The surface covered by this nanobody is a patch of helix ends, loops and short stretches of strand on a bacterial MobA-like NTP transferase domain-containing protein. It offers charged side chains, exposed backbone and a few hydrophobic groups.

Target sequence: MQRITGILLAAGSGTRFGGNKLLASLDNGVAVGVKSVRQLRSVLEEVVVVIRPADADLQRLLAGESVILVPCPRAHEGMGASLACGIAAAHAADAWLIALADMPYISTPTLQQLAGALQAGRELVAPVYSGQRGHPVGFSSDYRTELLALPKTGGARSVLTRYENRITLVATNDPGILHDIDEQSDLPSPATS

Starting nanobody sequence: QVQLAESGGGLVQAGGSLRLSCAASGRGVSPNWMGWFRQAPGKERDFVAGIHVRYGITYYADSVKGRFTITRDNYKNTLYLQMDSLKPEDTAVYYCKGRFFIPEEGIGSDVWGQGTLVTVSS

This is the structural model for those sequences.
Amino acid sequence: MQRITGILLAAGSGTRFGGNKLLASLDNGVAVGVKSVRQLRSVLEEVVVVIRPADADLQRLLAGESVILVPCPRAHEGMGASLACGIAAAHAADAWLIALADMPYISTPTLQQLAGALQAGRELVAPVYSGQRGHPVGFSSDYRTELLALPKTGGARSVLTRYENRITLVATNDPGILHDIDEQSDLPSPATS
Amino acid sequence: QVQLAESGGGLVQAGGSLRLSCAASGRGVSPNWMGWFRQAPGKERDFVAGIHVRYGITYYADSVKGRFTITRDNYKNTLYLQMDSLKPEDTAVYYCKGRFFIPEEGIGSDVWGQGTLVTVSS
């Protein structure tokens, strides 16, 4: 049985949003960051959440969500640094499923398929919707050294590009793999009906 | 299948201490996260303290930090909450929560205890 750890990247600034978008409520009253945590937690044994150092609001929001909070001192350097923090904290894992905290609309069946592919021993896993590759993305621990050494502003994308022919693509009908929250207008409109 | 049982609640004067226990029982599955929540009359259930079982990392609500200590016995599958310097505001029903993952199903689930009442008199 492969030990698969979710790495949720939550150290972004959210500048277009006009505040911390992970604290904003979705139309059911649940915060974006909480939704993103719970969707991973539903299918993965362990979830590591990478946060900015001293992010008191996010720490309070997520403290009871049964996750490991990892303050990343280098988070200001970029997504590659945040990912390296998460990989280092999840060093004992056999594989990682790497997700973005501002993408709260990924379906449980999608996550189960991705985790299942990693469980079956696939080295690199990514979902596809309508010909577009999305998130989250999975890596076996064979890529540990490369993920720990990512350039400050780079991310998992550079590793995916380098090993494109090794990626197991998981076809899905889930547009949530492409849907992030970046500004207030990205939140669902209140239901009028 | 898995059950959590709290004990150690009661009546205590402000400034006093109590130690809560939460014992896990049932078939052979250990939690990977355990924690304490509390619910005061008319309020929602609030997080108090949590511990990640494998790594021993602890988390506390701001309102109890420095006064409460969460620990777990490595051998007994028992969670503790040492509550010192108790205030009337700590009066609540305290609930134990454990997170379990069922590998055969690939599904995580939360289990809650029945609750134990803590009353802090002024």

Every structure here is modeled, and every verdict on binding is computed from those models rather than measured. Numbering runs sequentially along each chain, without an antibody scheme. Each mutant is compared with its parent, the best design up to that point.

What happens when the binder's CDR1 takes the mutation W33L? Predicted binding is much weaker, and the parent stays. The tryptophan lies against target G64 and S66, whereas the leucine mutant cannot be placed reliably. A flat ring may suit this backbone-rich loop better than a branched side chain.

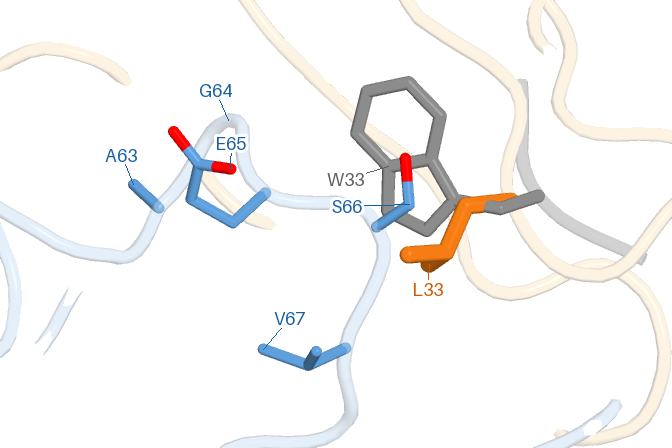
W33L laid onto the parent's pose, with the old side chain gray, the new one orange and target residues A63 to V67 blue. Here and below, any dashes link polar atoms that lie close in one sampled model; the description keeps to bonds found in a majority of the models.

How does Y55I, in CDR2, fare? It is computed to be strongly unfavorable and is dropped. The tyrosine hydrogen-bonds to target E46 and rests on target I68, while the mutant has no dependable pose. Isoleucine lacks both hydroxyl and ring, and either loss could matter.

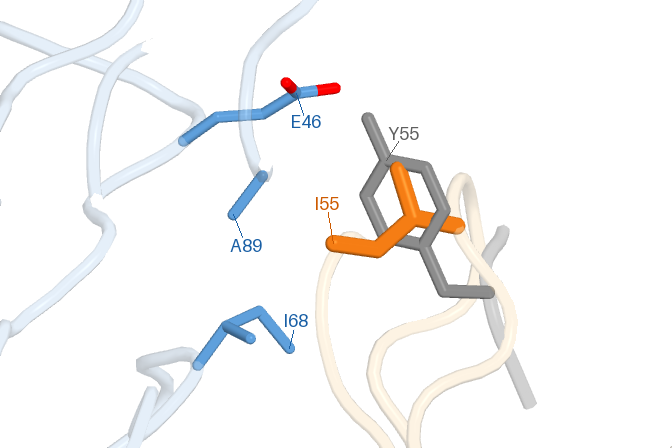
Y55I beside target E46, I68 and A89.

What comes of pairing V53I in CDR2 with G106S in CDR3? Predicted binding is stronger, and this mutant becomes the parent. The glycine only grazes target S42 and V43, but the serine hydrogen-bonds to the V43 backbone. Binder position 53 has no consistent contact before or after. Because the mutations arrive together, neither can be given the credit.

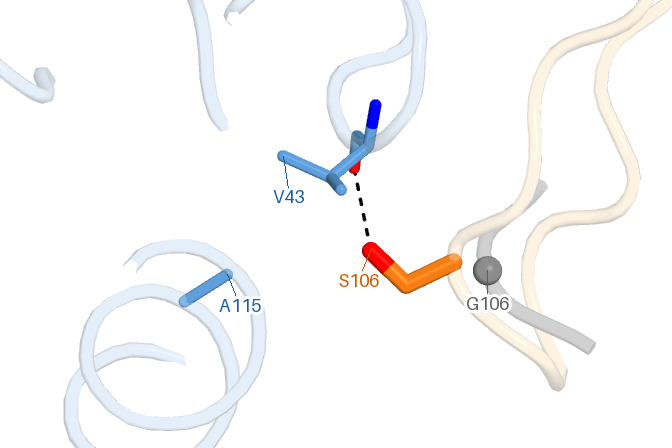
G106S with target V43 and A115.

What does H52Q do in CDR2? The predicted effect is negative, so histidine stays. Both side chains lean on target I68. Elsewhere, binder R54 loses a salt bridge to target E45 and binder G108 loses a backbone hydrogen bond to target S42, while binder K97 gains a hydrogen bond to target S66. The histidine may help seat the binder as a whole, though its own contact does not explain the result.

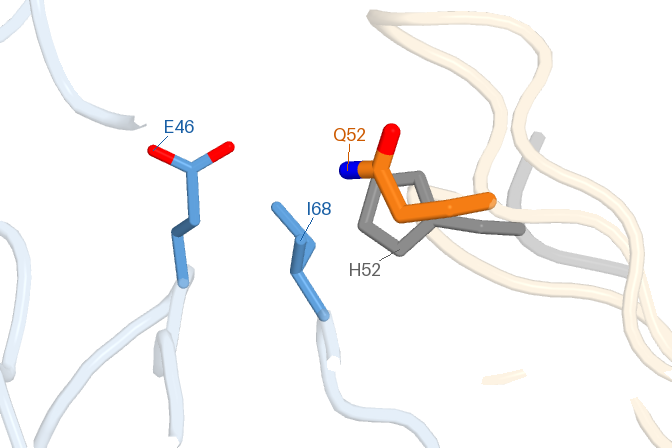
H52Q next to target E46 and I68.

How does the design respond to R54Y, also in CDR2? The mutation is predicted to be very harmful and is not kept. The arginine forms salt bridges with target E45 and E46, despite lying near the positive target R3. With tyrosine, no convincing complex emerges, which suggests that attraction to the acidic pair outweighs the repulsion in this parent.

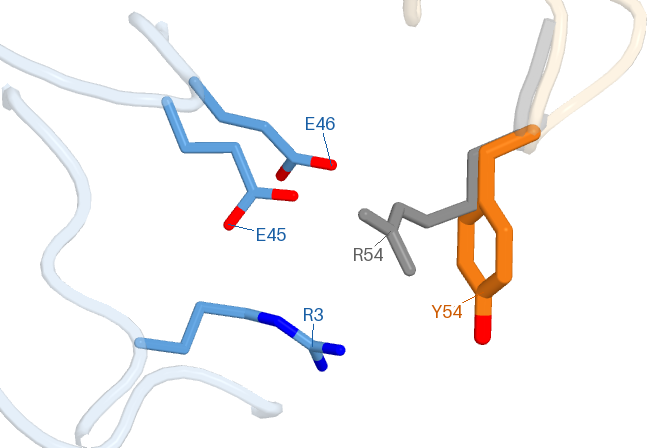
R54Y laid onto the parent's pose, with target R3, E45 and E46.

What is the effect of R99F in CDR3? It is computed to be favorable and is carried forward. The arginine hydrogen-bonds to the backbone of target R41, L44 and E45, but holds its positive charge close to that of R41. Phenylalanine gives up those bonds and still presses against target R41 and S66. Meanwhile, binder N32 switches its hydrogen bond from the backbone of target E45 to the side chain, and binder Y59 loses one to the backbone of target V67. Keeping the packing while relieving repulsion plausibly repays the lost bonds.

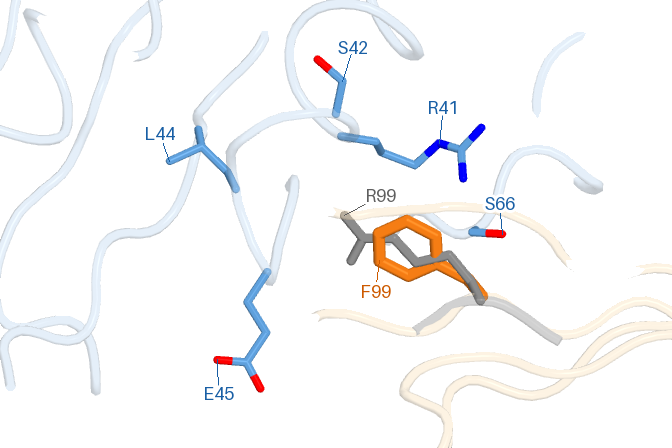
R99F among target R41, S42, L44, E45 and S66.

What if CDR3 takes K97I and F99Y together? Predicted binding is far weaker, so the parent stands. Isoleucine removes a positive charge near target R41, but loses the lysine's hydrogen bond to the backbone of target G64 and makes no lasting contact. Tyrosine retains the ring's packing and bonds to the backbone of target R41 and L44, while binder Y59 regains its bond to target V67. The cost could come from losing the lysine or from accommodating the hydroxyl; this pair cannot separate them.

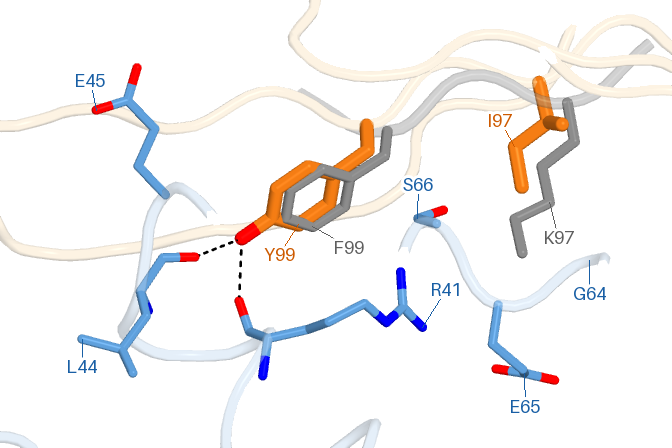
K97I and F99Y with target R41, L44, E45 and G64 to S66.

How does G108E in CDR3 turn out? The predicted effect is strongly negative, and glycine is retained. Its backbone hydrogen-bonds to the backbone of target S42, whereas the glutamate mutant finds no well-defined position. Such a close approach may leave little room for a side chain, or may require a bend that glycine adopts most easily.

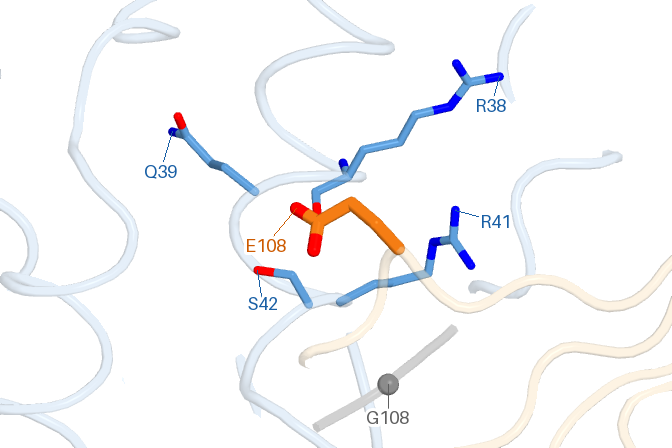
G108E laid onto the parent's pose, near target R38, Q39, R41 and S42.

What follows from D110I, further along CDR3? Predicted binding is weaker, and the mutation is discarded. The aspartate forms a salt bridge with target R41, while isoleucine merely brushes target S66. The likely cost is the lost charge pair.

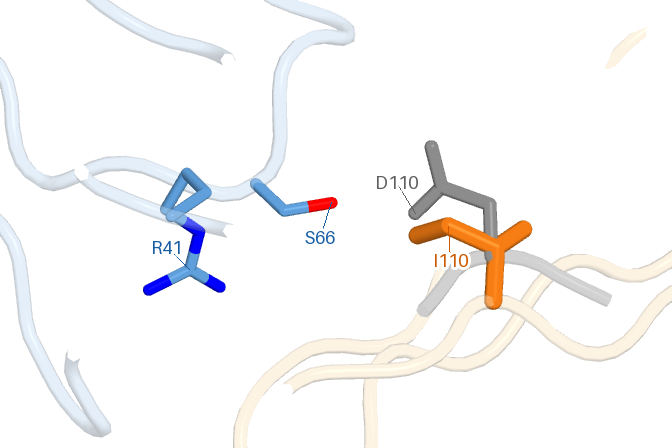
D110I alongside target R41 and S66.

Back in CDR1, what does W33H bring? It is predicted to be helpful and joins the parent. Where tryptophan lies on target G64 and S66, histidine sits against S66 and V67 and hydrogen-bonds to target E46 and the S66 backbone. Binder H52 also gains a hydrogen bond to target E46, while binder Y55 loses its bond and packing there, and binder R54 stops packing against target R3. A smaller, polar ring seems to preserve a flat contact while satisfying nearby polar groups.

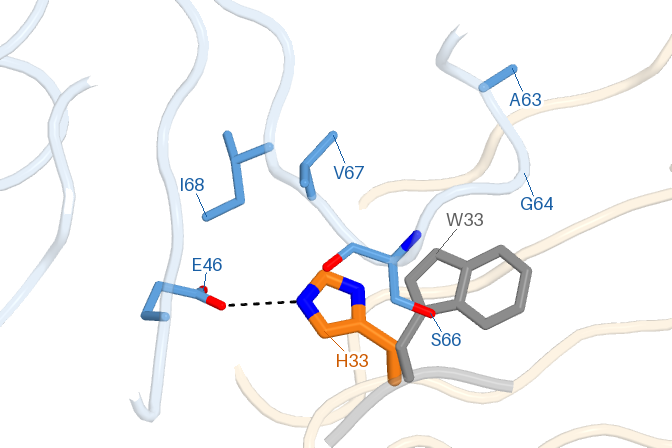
W33H with target E46, A63, G64 and S66 to I68.

How is D110W received in CDR3? It is computed to be highly unfavorable, leaving the parent unchanged. Tryptophan cannot replace the aspartate's salt bridge to target R41, and the mutant's placement is uncertain. As with isoleucine, the charge is gone, and the extra bulk may explain the larger penalty.

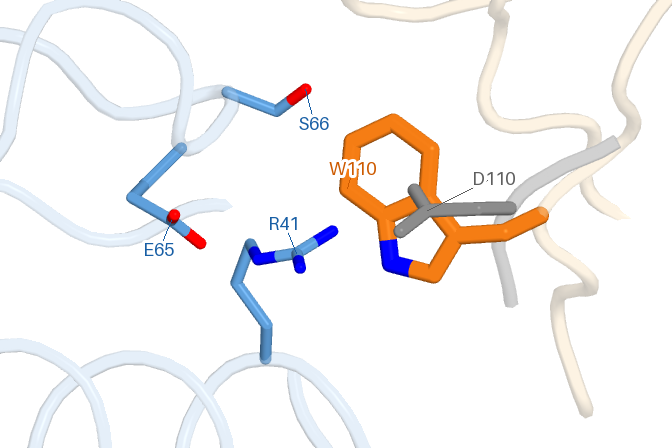
D110W laid onto the parent's pose, with target R41, E65 and S66.

What about H33T in CDR1 combined with G108T in CDR3? The pair is predicted to be very harmful, and neither mutation is kept. The parent's histidine bonds to target E46 and S66, and its glycine to target S42, but the mutant yields no trustworthy arrangement. Losing the ring, crowding the backbone contact, or both could be responsible.

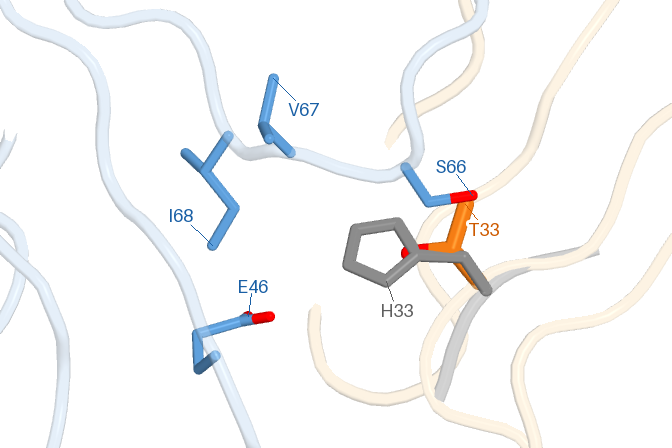
H33T laid onto the parent's pose, beside target E46, S66, V67 and I68.

What happens when S106G restores the original CDR3 glycine? Predicted binding is essentially unchanged, and the parent keeps its serine. The hydrogen bond to the backbone of target V43 gives way to a glancing contact with target S42 and V43. That bond therefore seems to contribute little in this parent, although this does not prove that V53I caused the earlier gain.

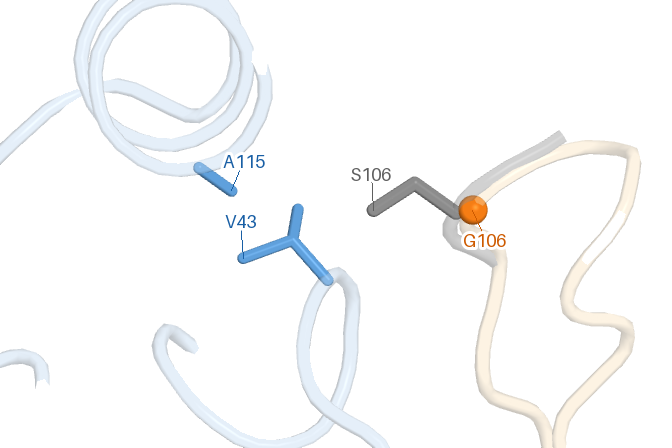
S106G near target V43 and A115.

Where does combining F101I and G108Y in CDR3 lead? The predicted effect is strongly negative, and both mutations are dropped. Phenylalanine covers target V43, L44 and E45; in the mutant, the new tyrosine occupies that patch and isoleucine makes no stable contact. The glycine's bond to target S42 disappears, as do binder S106's bond to target V43 and binder P103's packing on target M1. The loop appears to rearrange, though neither mutation can be blamed alone.

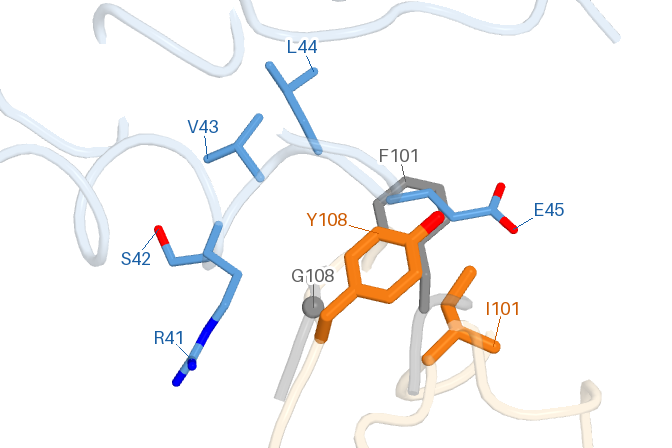
F101I and G108Y with target R41 to E45.

How does I107T, also in CDR3, compare? It is predicted to be harmless but offers no clear gain, so the parent remains. Isoleucine and threonine both just skim target S42, probably too lightly for their different polarity to count.

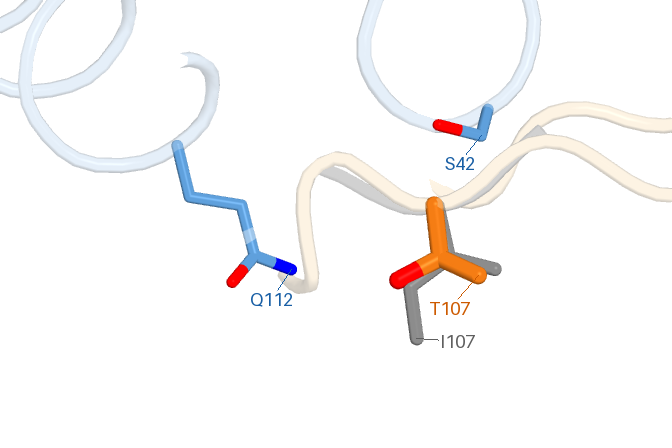
I107T beside target S42 and Q112.

The best design overall carries W33H, V53I, R99F and G106S. Its predicted binding is far stronger than that of the starting nanobody, and its interface is modeled with confidence.

Final nanobody sequence: QVQLAESGGGLVQAGGSLRLSCAASGRGVSPNHMGWFRQAPGKERDFVAGIHIRYGITYYADSVKGRFTITRDNYKNTLYLQMDSLKPEDTAVYYCKGFFFIPEESIGSDVWGQGTLVTVSS

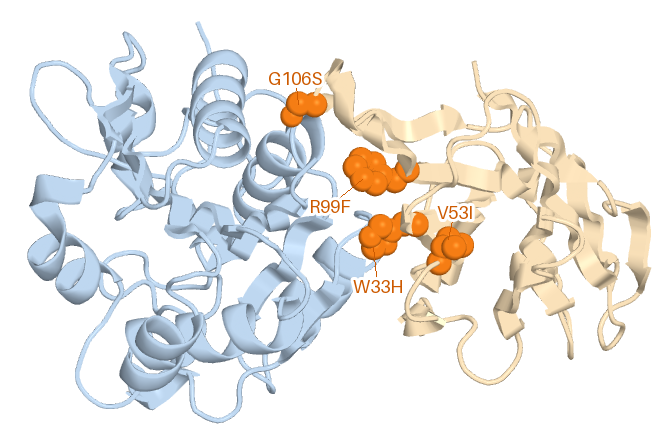
The whole final complex, with the target pale blue, the binder pale orange and the side chains that differ from the start as orange spheres.

Against this target, the predictions favor polar rings around target E46 and the stretch from S66 to I68: histidines at binder positions 33 and 52, with Y55 resting on target I68. Binder R54 is preferred to tyrosine, although its salt bridges are absent from the final model. Beside target R41, they favor an uncharged phenylalanine at binder 99 and a negative charge at 110. Glycine suits binder 108, where the backbones meet. Binder K97 and F101 seem worth keeping, though each is changed only in a double mutant. Binder N32 and the framework's F37, F47, Y59 and D62 also make contacts but remain untested, while positions 106 and 107 tolerate the swaps tried.

The predictions argue against branched aliphatic side chains at binder 33 or 55, arginine at 99, added bulk at 108 and hydrophobic residues at 110. Extra hydrogen bonds alone do not guarantee stronger predicted binding; shape and neighboring charge appear to matter too.